The target was the beta subunit of a C-deglycosylation enzyme from Hyphomicrobiales, possibly a single domain of it. Enzymes of this family break the carbon-carbon bond that joins a sugar to its partner in C-glycosides.

Target sequence: MMFDKVIDEGTLRALPSGFSVGVRLPWYRALPLSTISVNSLRIDGQDVAPERVRFMVNDKAYSLPELADLFEEMWFTTDTATLEVADWGLTAGSEHEITAEIEIRPPYIKGLRRVGRVTKTMRVH

The binder was a nanobody, a single antibody domain that contacts its target mainly through three loops, CDR1 to CDR3. Residues are numbered sequentially along each chain, not by an antibody scheme.

Starting nanobody: DVQLVESGGGLVQPGGSLRLSCAASESISNDNIFAWYRQGPGEQRELVAVILPGNETLYADSVKGRFTISRDNAKNMVYLLMSNLRPEDTAVYYCNRGSEEPWGQGTQVTVSS

In silico complex, binder last:
């Protein structure tokens, strides 16, 4: 099981009023959303404000603060979640450097905080 | 039921080294998680080190660079090698499998001059 990936390759997409990028759970088994955090998202060296980010998985969309209350919503290791960023337009075909940092706190390892941080250069599709 | 037995504690001077052992009652493999915790006088139990599937290791900031967790699957053993010990490392040390909650007796480490 590959669990240090974080950013899913080839998933940078332009949206009408923003962009999106795919992320993978940096862990070897499924976790409840309440045990994960998106610590940061950067594009071309600039931080994306957390309130501009929606976390989308299981055909549902959440604000980042909402994740903390989702004890029963699972993120499976085989699923790509989508980070949607509002009000940040990208030009189709352009290249960007994306950095994502995802923290996990597996409930069965009390006190563990593991951070996966990856930077990828991707072309917008 | 899986039993984990800690040993190897003792009295050591500051700057010294000590290796703790955790003997597992059943076969262990690279698919297992093992963790060392410690509890100092009047303190809550805290995570010290974890070894994950694939042998990735994680450490509390207070012990990074000084402690090393490892395992020997052939001997059913997990180890904590402690170097450059300090008085604040004084604690009862516990080994645990992450998902299992019965704590062993632990092994006392005392760092004193």
């Amino acid at each position: 099981m590959m669990f240090d990936k974080v950013i899913d390759e080839g998933t940078l997409r332009a949206l009408p009023s923003g962009f999106s990028v795919g992320v993978r759970l940096p862990w070897y088994r499924a976790l409840p959303l309440s045990t994960i955090s998106v610590n940061s998202l950067r594009i071309d060296g600039q931080d994306v404000a957390p309130e501009r980010v929606r976390f989308m998985v299981n055909d549902k969309a959440y604000s980042l603060p909402e994740l903390a209350d989702l004890f029963e919503e699972m993120w499976f290791t085989t699923d790509t979640a989508t980070l949607e960023v509002a009000d940040w337009g990208l030009t189709a075909g352009s290249e960007h450097e994306i950095t994502a940092e995802i923290e996990i706190r597996p409930p069965y390892i009390k006190g563990l905080r593991r951070v996966g941080r990856v930077t990828k250069t991707m072309r917008v599709h | 039921d899986v039993q984990l037995v800690e040993s190897g504690g003792g009295l050591v001077q500051p700057g010294g080294s000590l290796r703790l052992s955790c003997a597992a009652s059943e076969s262990i493999s690279n698919d297992n998680i093992f963790a060392w915790y410690r509890q100092g006088p009047g303190e809550q139990r805290e995570l010290v080190a974890v070894i994950l599937p694939g042998n990735e290791t994680l450490y509390a900031d207070s012990v990074k660079g000084r402690f090393t967790i490892s395992r020997d699957n052939a001997k059913n053993m997990v180890y904590l090698l402690m170097s450059n010990l300090r008085p604040e490392d004084t604690a009862v040390y516990y080994c645990n499998r992450g998902s299992e909650e019965p704590w062993g007796q632990g092994t006392q480490v005392t760092v004193s001059s």

The site on the target combined greasy and aromatic residues (Met1, Phe3, Trp27, Tyr28, Tyr108, Ile109, Leu112) with two basic ones, Lys110 and Arg114. In the starting model, the nanobody's Ile33 (CDR1) lay against target Tyr28 and Ile109. From CDR2, Leu52 met Trp27, Pro53 met Tyr28, Leu58 met Leu112 and Arg114, and Glu56 formed a salt bridge with Arg114. CDR3 Ser99 shared a backbone hydrogen bond with Tyr108. Two framework residues helped: Tyr37 hydrogen-bonded to the backbone of Lys110, and Leu47 touched Leu112.

Every structure and every effect on binding described here is a plausible estimate from a prediction model; none was measured. Each mutant was built on the reference, meaning the best design so far, and compared with it.

## Mutant 1: L52I and L58M

Both mutations sat in CDR2, and together they were predicted to strengthen binding. Leu52 had touched only Trp27 of the target; Ile52 reached Tyr28 as well. Met58 kept Leu112 and Arg114 and added Trp27, while the unchanged Ile33 gained Tyr108. The wider nonpolar contact probably helped, though the two mutations were not separated. The mutant became the reference, with Ile52 and Met58 carried forward.

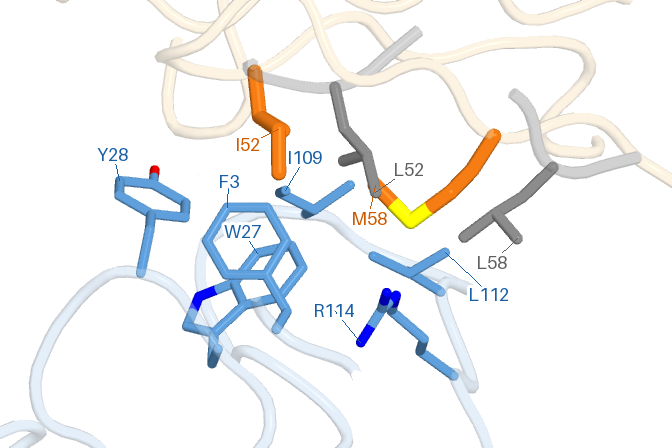
L52I and L58M beside target Trp27, Tyr28, Leu112 and Arg114, with the old side chains in gray, the new ones in orange and the target's residues in blue. Dashes in these pictures mark polar contacts in a single prediction; some don't hold up in repeat predictions, and the text doesn't count them.

## Mutant 2: I33M and P53I

This pair, one mutation in CDR1 and one in CDR2, was expected to bind about as well as the reference. Ile33 had touched Tyr28, Tyr108 and Ile109 of the target, whereas Met33 kept only Ile109. Ile53 still lay against Tyr28, as Pro53 had. All the side chains involved are nonpolar, which may be why so little changed. The reference stayed as it was.

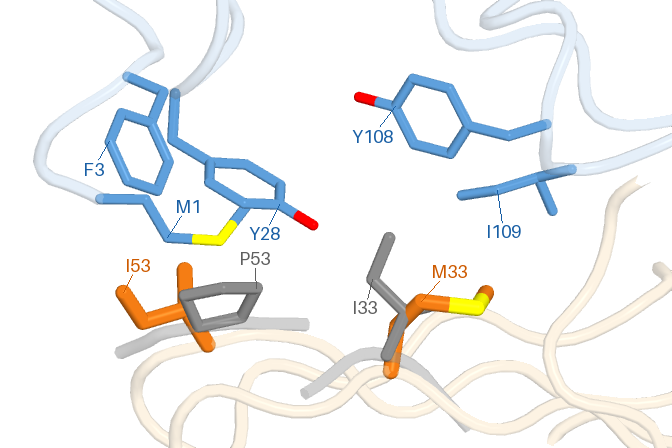
I33M and P53I near target Tyr28, Tyr108 and Ile109.

## Mutant 3: M58Y

This single CDR2 mutation was expected to make a much weaker binder. Met58 had rested on target Trp27, Leu112 and Arg114. With Tyr58 the model could not place the nanobody at the site with any confidence, so no new contacts can be read. A plausible reason is that a bulky, rigid ring could not settle where flexible methionine had. Met58 was kept.

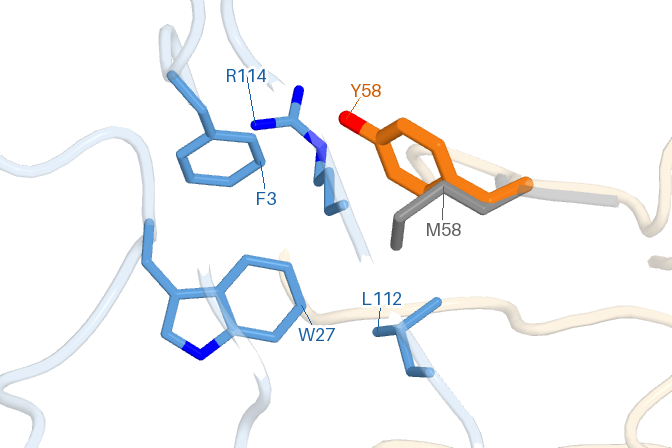
M58Y laid onto the earlier design's pose, near target Trp27, Leu112 and Arg114.

## Mutant 4: S99G

This CDR3 mutation came out ahead in the prediction. The backbone hydrogen bond between Ser99 and target Tyr108 disappeared, and Gly99 made only slight contact with Lys110. Its neighbor Gly98, however, gained a backbone hydrogen bond with Lys110. Glycine, having no side chain, may have let the loop settle into this alternative arrangement. The mutant became the reference, now with Gly99.

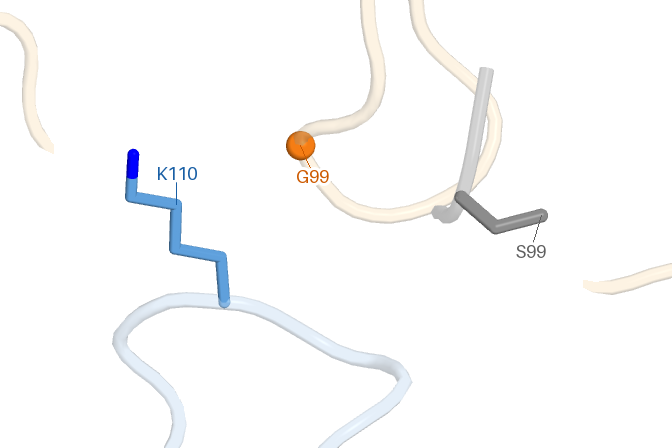
S99G near target Lys110, with the old binder laid onto the new pose.

## Mutant 5: P53F

Swapping this CDR2 proline for phenylalanine left predicted binding essentially unchanged. Pro53 had lain against target Tyr28, and Phe53 did the same. An aromatic ring is a natural partner for tyrosine, but here it seemed to offer no more than proline already did. The reference kept Pro53.

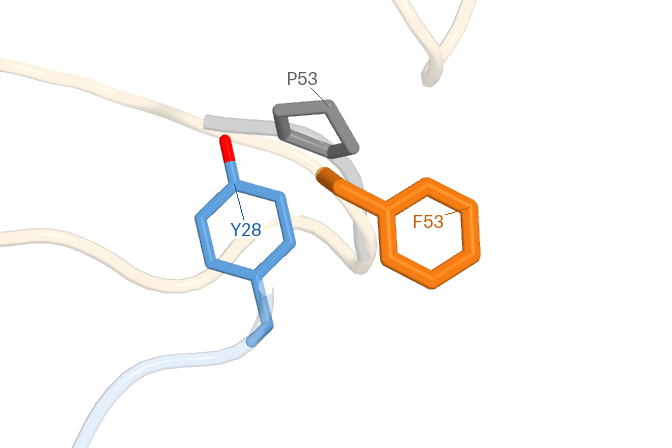
P53F beside target Tyr28.

## Mutant 6: I33V and P53R

This CDR1 and CDR2 pair was predicted to diminish binding. In the reference, Ile33 touched Tyr108 and Ile109 of the target; the shorter Val33 kept only Ile109. Arg53 still lay against Tyr28, as Pro53 had. The added positive charge may have been unwelcome at a site that already holds Lys110 and Arg114, but this mutant alone could not say which mutation was costly. Neither was kept.

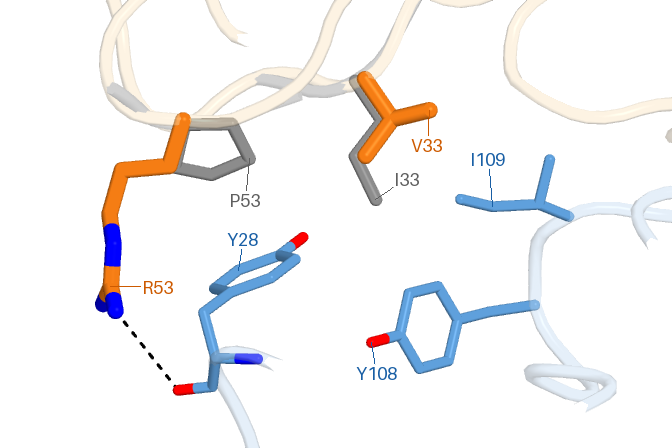
I33V and P53R near target Tyr28, Tyr108 and Ile109.

## Mutant 7: I52E and E56D

With these two CDR2 mutations, the nanobody was expected to be a far weaker binder. In the reference, Ile52 touched Phe3, Trp27 and Tyr28 of the target, and Glu56 lay against Met1 and Phe3. The mutant had no reliable placement, so its contacts are unknown. A charged Glu52 was probably a poor match for those aromatic neighbors, though E56D was not tested separately. The reference was unchanged.

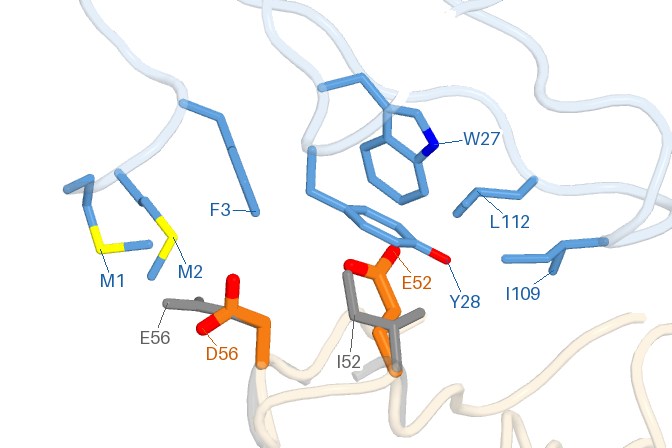
I52E and E56D laid onto the earlier design's pose, near target Met1, Phe3, Trp27 and Tyr28.

## Mutant 8: I52L and E56R

This CDR2 pair came out behind in the prediction. Leu52 kept Trp27 but lost the Phe3 and Tyr28 contacts of Ile52. Arg56 held on to Phe3, lost Met1 and formed a salt bridge with target Asp4, yet it also sat close to Arg114, which carries the same charge. That repulsion and the smaller contact at 52 could each have contributed; their shares are unknown. Ile52 and Glu56 remained.

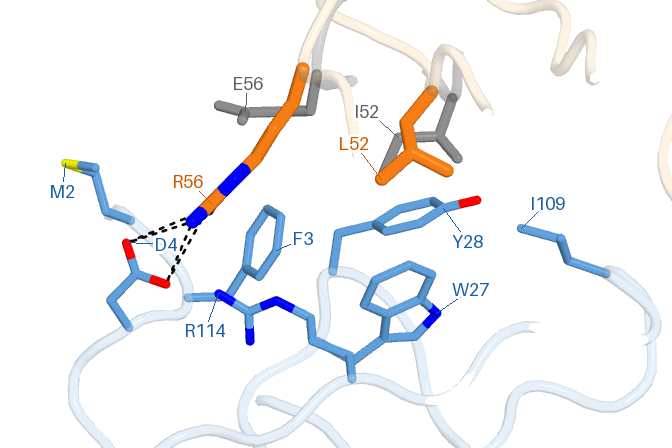
I52L and E56R near target Phe3, Asp4, Trp27, Tyr28 and Arg114.

## Mutant 9: I33V and M58F

Together, these CDR1 and CDR2 mutations were predicted to weaken binding. Val33 touched Ile109 of the target but not Tyr108, which Ile33 had also reached. Phe58 met the same residues as Met58: Trp27, Leu112 and Arg114. The contact partners at 58 therefore reveal no loss, although a rigid ring may have fitted less well than methionine. The reference stood.

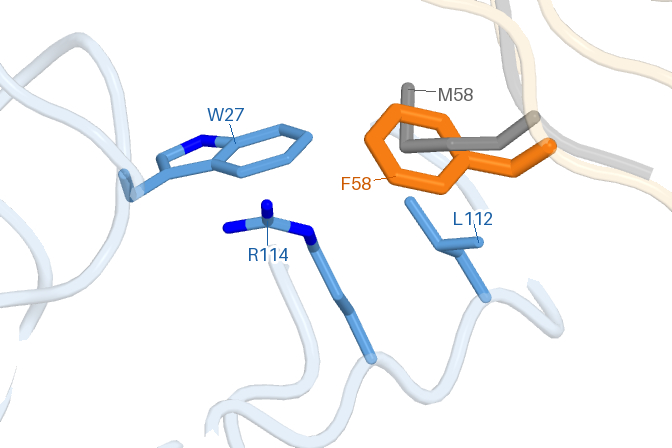
M58F, one of this mutant's two mutations, beside target Trp27, Leu112 and Arg114.

## Mutant 10: I33V

On its own, this CDR1 mutation was expected to make almost no difference to binding. Val33 again kept target Ile109 and lost Tyr108. Valine is only slightly smaller than isoleucine and just as nonpolar, which may explain the tolerance. The result also suggests that P53R and M58F accounted for most of the predicted losses in the two earlier pairs containing I33V, unless the paired mutations acted on each other. Ile33 was retained.

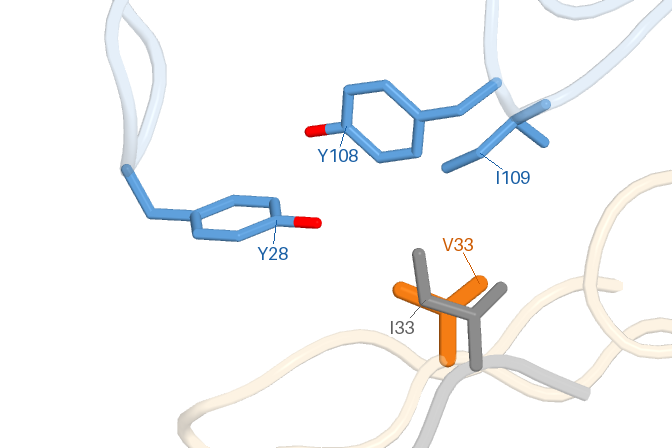
I33V near target Tyr28, Tyr108 and Ile109.

## Mutant 11: I52H

This lone CDR2 mutation was predicted to weaken binding severely. Ile52 had been in contact with Phe3, Trp27 and Tyr28 of the target; with His52, no trustworthy placement emerged. Histidine is polar, and probably gave up nonpolar contact that isoleucine supplied. Ile52 stayed in the reference.

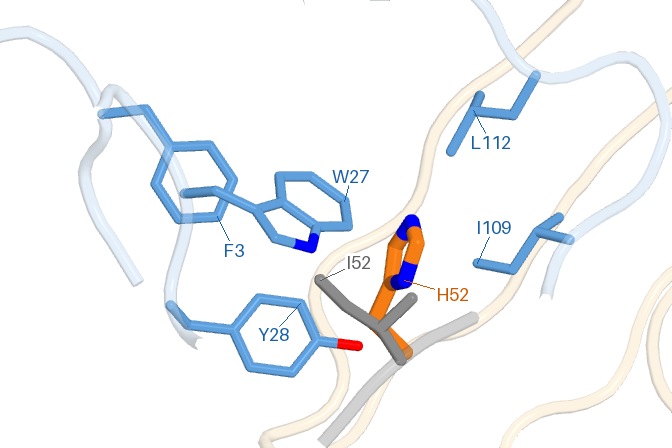
I52H near target Phe3, Trp27 and Tyr28.

## Mutant 12: I33Y and G98Y

This pair, in CDR1 and CDR3, was expected to bind far more weakly. Ile33 had touched Tyr108 and Ile109 of the target, and Gly98 had made a backbone hydrogen bond with Lys110. Neither arrangement could be confirmed in the mutant, whose position on the target was uncertain. Two large side chains may have been too much for this part of the interface, but the pair does not show which did the harm. Both mutations were dropped.

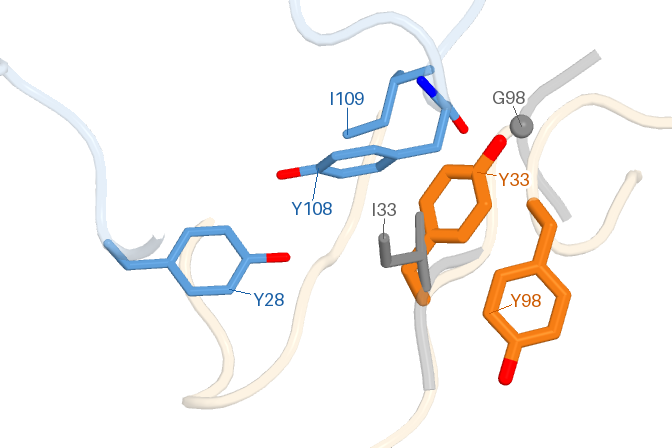
I33Y and G98Y laid onto the earlier design's pose, near target Tyr28, Tyr108 and Ile109.

## Mutant 13: P53Y

No real change in binding was predicted for this CDR2 mutation. Tyr53 lay against target Tyr28, just as Pro53 had. As with phenylalanine, the larger aromatic side chain kept the contact without a predicted benefit. Pro53 remained.

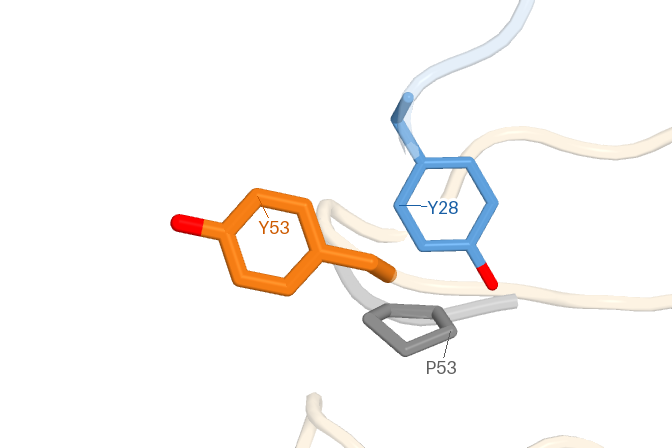
P53Y beside target Tyr28.

## Mutant 14: E56F

This CDR2 mutation was predicted to boost binding. Glu56 had lain against Met1 and Phe3 of the target, and Phe56 touched the same two residues. The partners did not change, but the chemistry did: a nonpolar aromatic side chain probably suits methionine and phenylalanine better than a charged one. The mutant became the reference, with Phe56 carried forward.

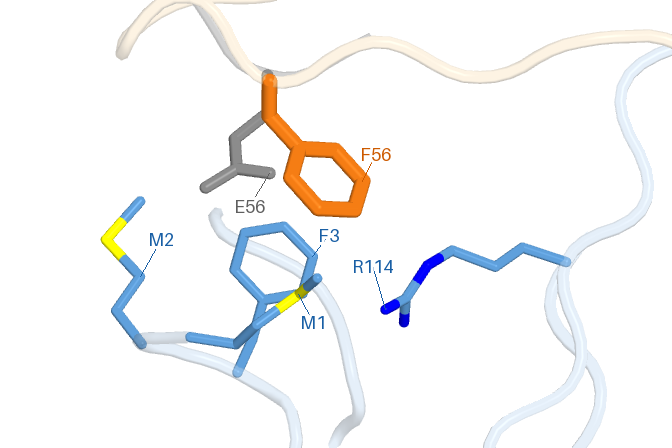
E56F near target Met1, Phe3 and Arg114.

## Mutant 15: N32D

A single mutation in CDR1, this one was expected to give a weaker binder. Neither Asn32 nor Asp32 had a lasting contact with the target, so any effect was indirect. Elsewhere, the nanobody's Glu101 gained a salt bridge with target Lys110, while Gly98 lost its backbone hydrogen bond to that same lysine. The lost bond may have mattered more, but the contacts do not settle the question. Asn32 was kept.

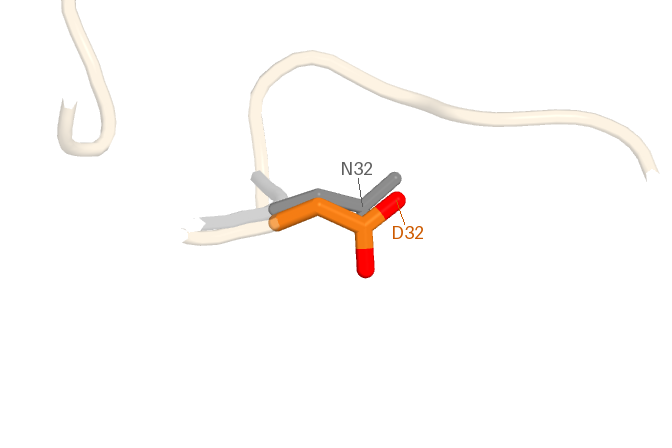
N32D in CDR1, with no target residue close enough to be drawn.

## Mutant 16: G99R

Placing arginine here in CDR3 was predicted to diminish binding. Gly99 had made only slight contact with target Lys110; Arg99 lay against Tyr108 instead. The new contact evidently did not compensate, perhaps because a long, positively charged side chain was poorly suited to the surroundings of Lys110. Gly99 stayed.

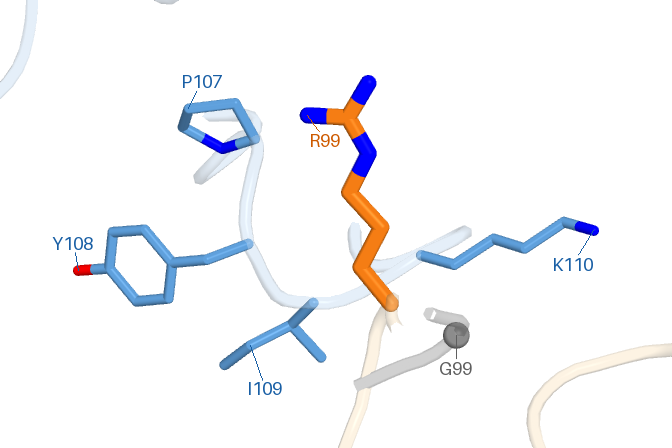
G99R near target Tyr108, Ile109 and Lys110.

## Mutant 17: G98S and G99R

This CDR3 double mutant also came out behind the reference in the prediction. Gly98 had made a backbone hydrogen bond with target Lys110; Ser98 instead brushed Tyr108 and Ile109, and Arg99 had only a light touch on Tyr108. The lost hydrogen bond may have added to the burden of Arg99, already unfavorable by itself, but G98S was never tried alone. The reference was not replaced.

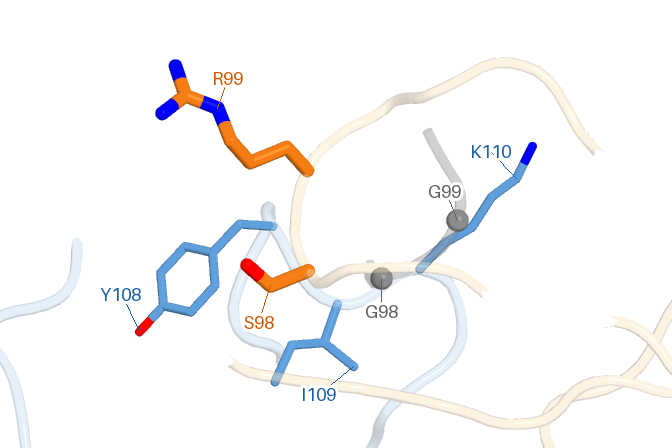
G98S and G99R near target Tyr108, Ile109 and Lys110.

## The final design

The best design was the E56F mutant, which combined L52I, L58M, S99G and E56F. It was expected to be a much stronger binder than the starting nanobody, and its interface was modelled with confidence.

Final nanobody: DVQLVESGGGLVQPGGSLRLSCAASESISNDNIFAWYRQGPGEQRELVAVIIPGNFTMYADSVKGRFTISRDNAKNMVYLLMSNLRPEDTAVYYCNRGGEEPWGQGTQVTVSS

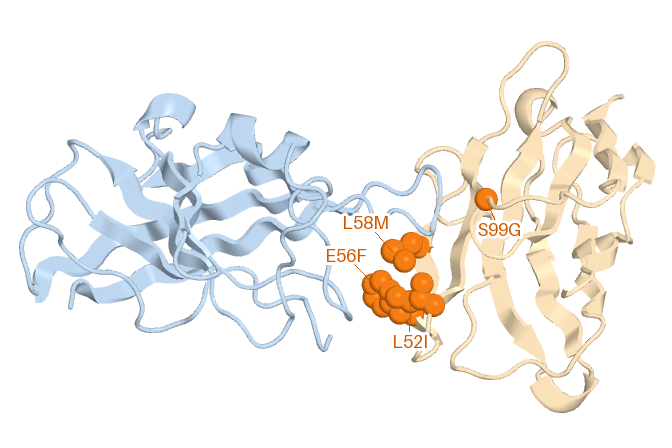
The whole final complex, with the target in pale blue, the nanobody in pale orange and the side chains that differ from the start as orange spheres.

## What this target wants from a binder

The predictions favor a nonpolar CDR2 surface against the target's greasy, aromatic patch. At 52, isoleucine is the best supported choice, facing Trp27 and Tyr28. Histidine was strongly disfavored alone, and glutamate failed in a pair; leucine looked inferior, but only in paired comparisons. At 58, flexible methionine suits Trp27 and Leu112. Tyrosine is best avoided, and phenylalanine probably is too. At 56, phenylalanine is preferred over glutamate beside Met1 and Phe3.

Position 53 is forgiving: proline, phenylalanine and tyrosine appeared equivalent against Tyr28, and isoleucine did no harm in a pair. Arginine there is probably unfavorable. Position 33 needs a modest nonpolar side chain for Ile109; isoleucine and valine performed alike, while tyrosine remains suspect because it was tested only alongside G98Y.

In CDR3, the predictions favor glycine at 99 over serine or arginine. Keeping Gly98 also seems prudent, since its backbone hydrogen bond to Lys110 was absent from several weaker mutants, though no change at 98 was tested alone. Asn32 is preferable to aspartate, for reasons that remain unclear. Tyr37, Leu47 and Val50 also contact the target in the final model, but they were never varied, so their importance is untested.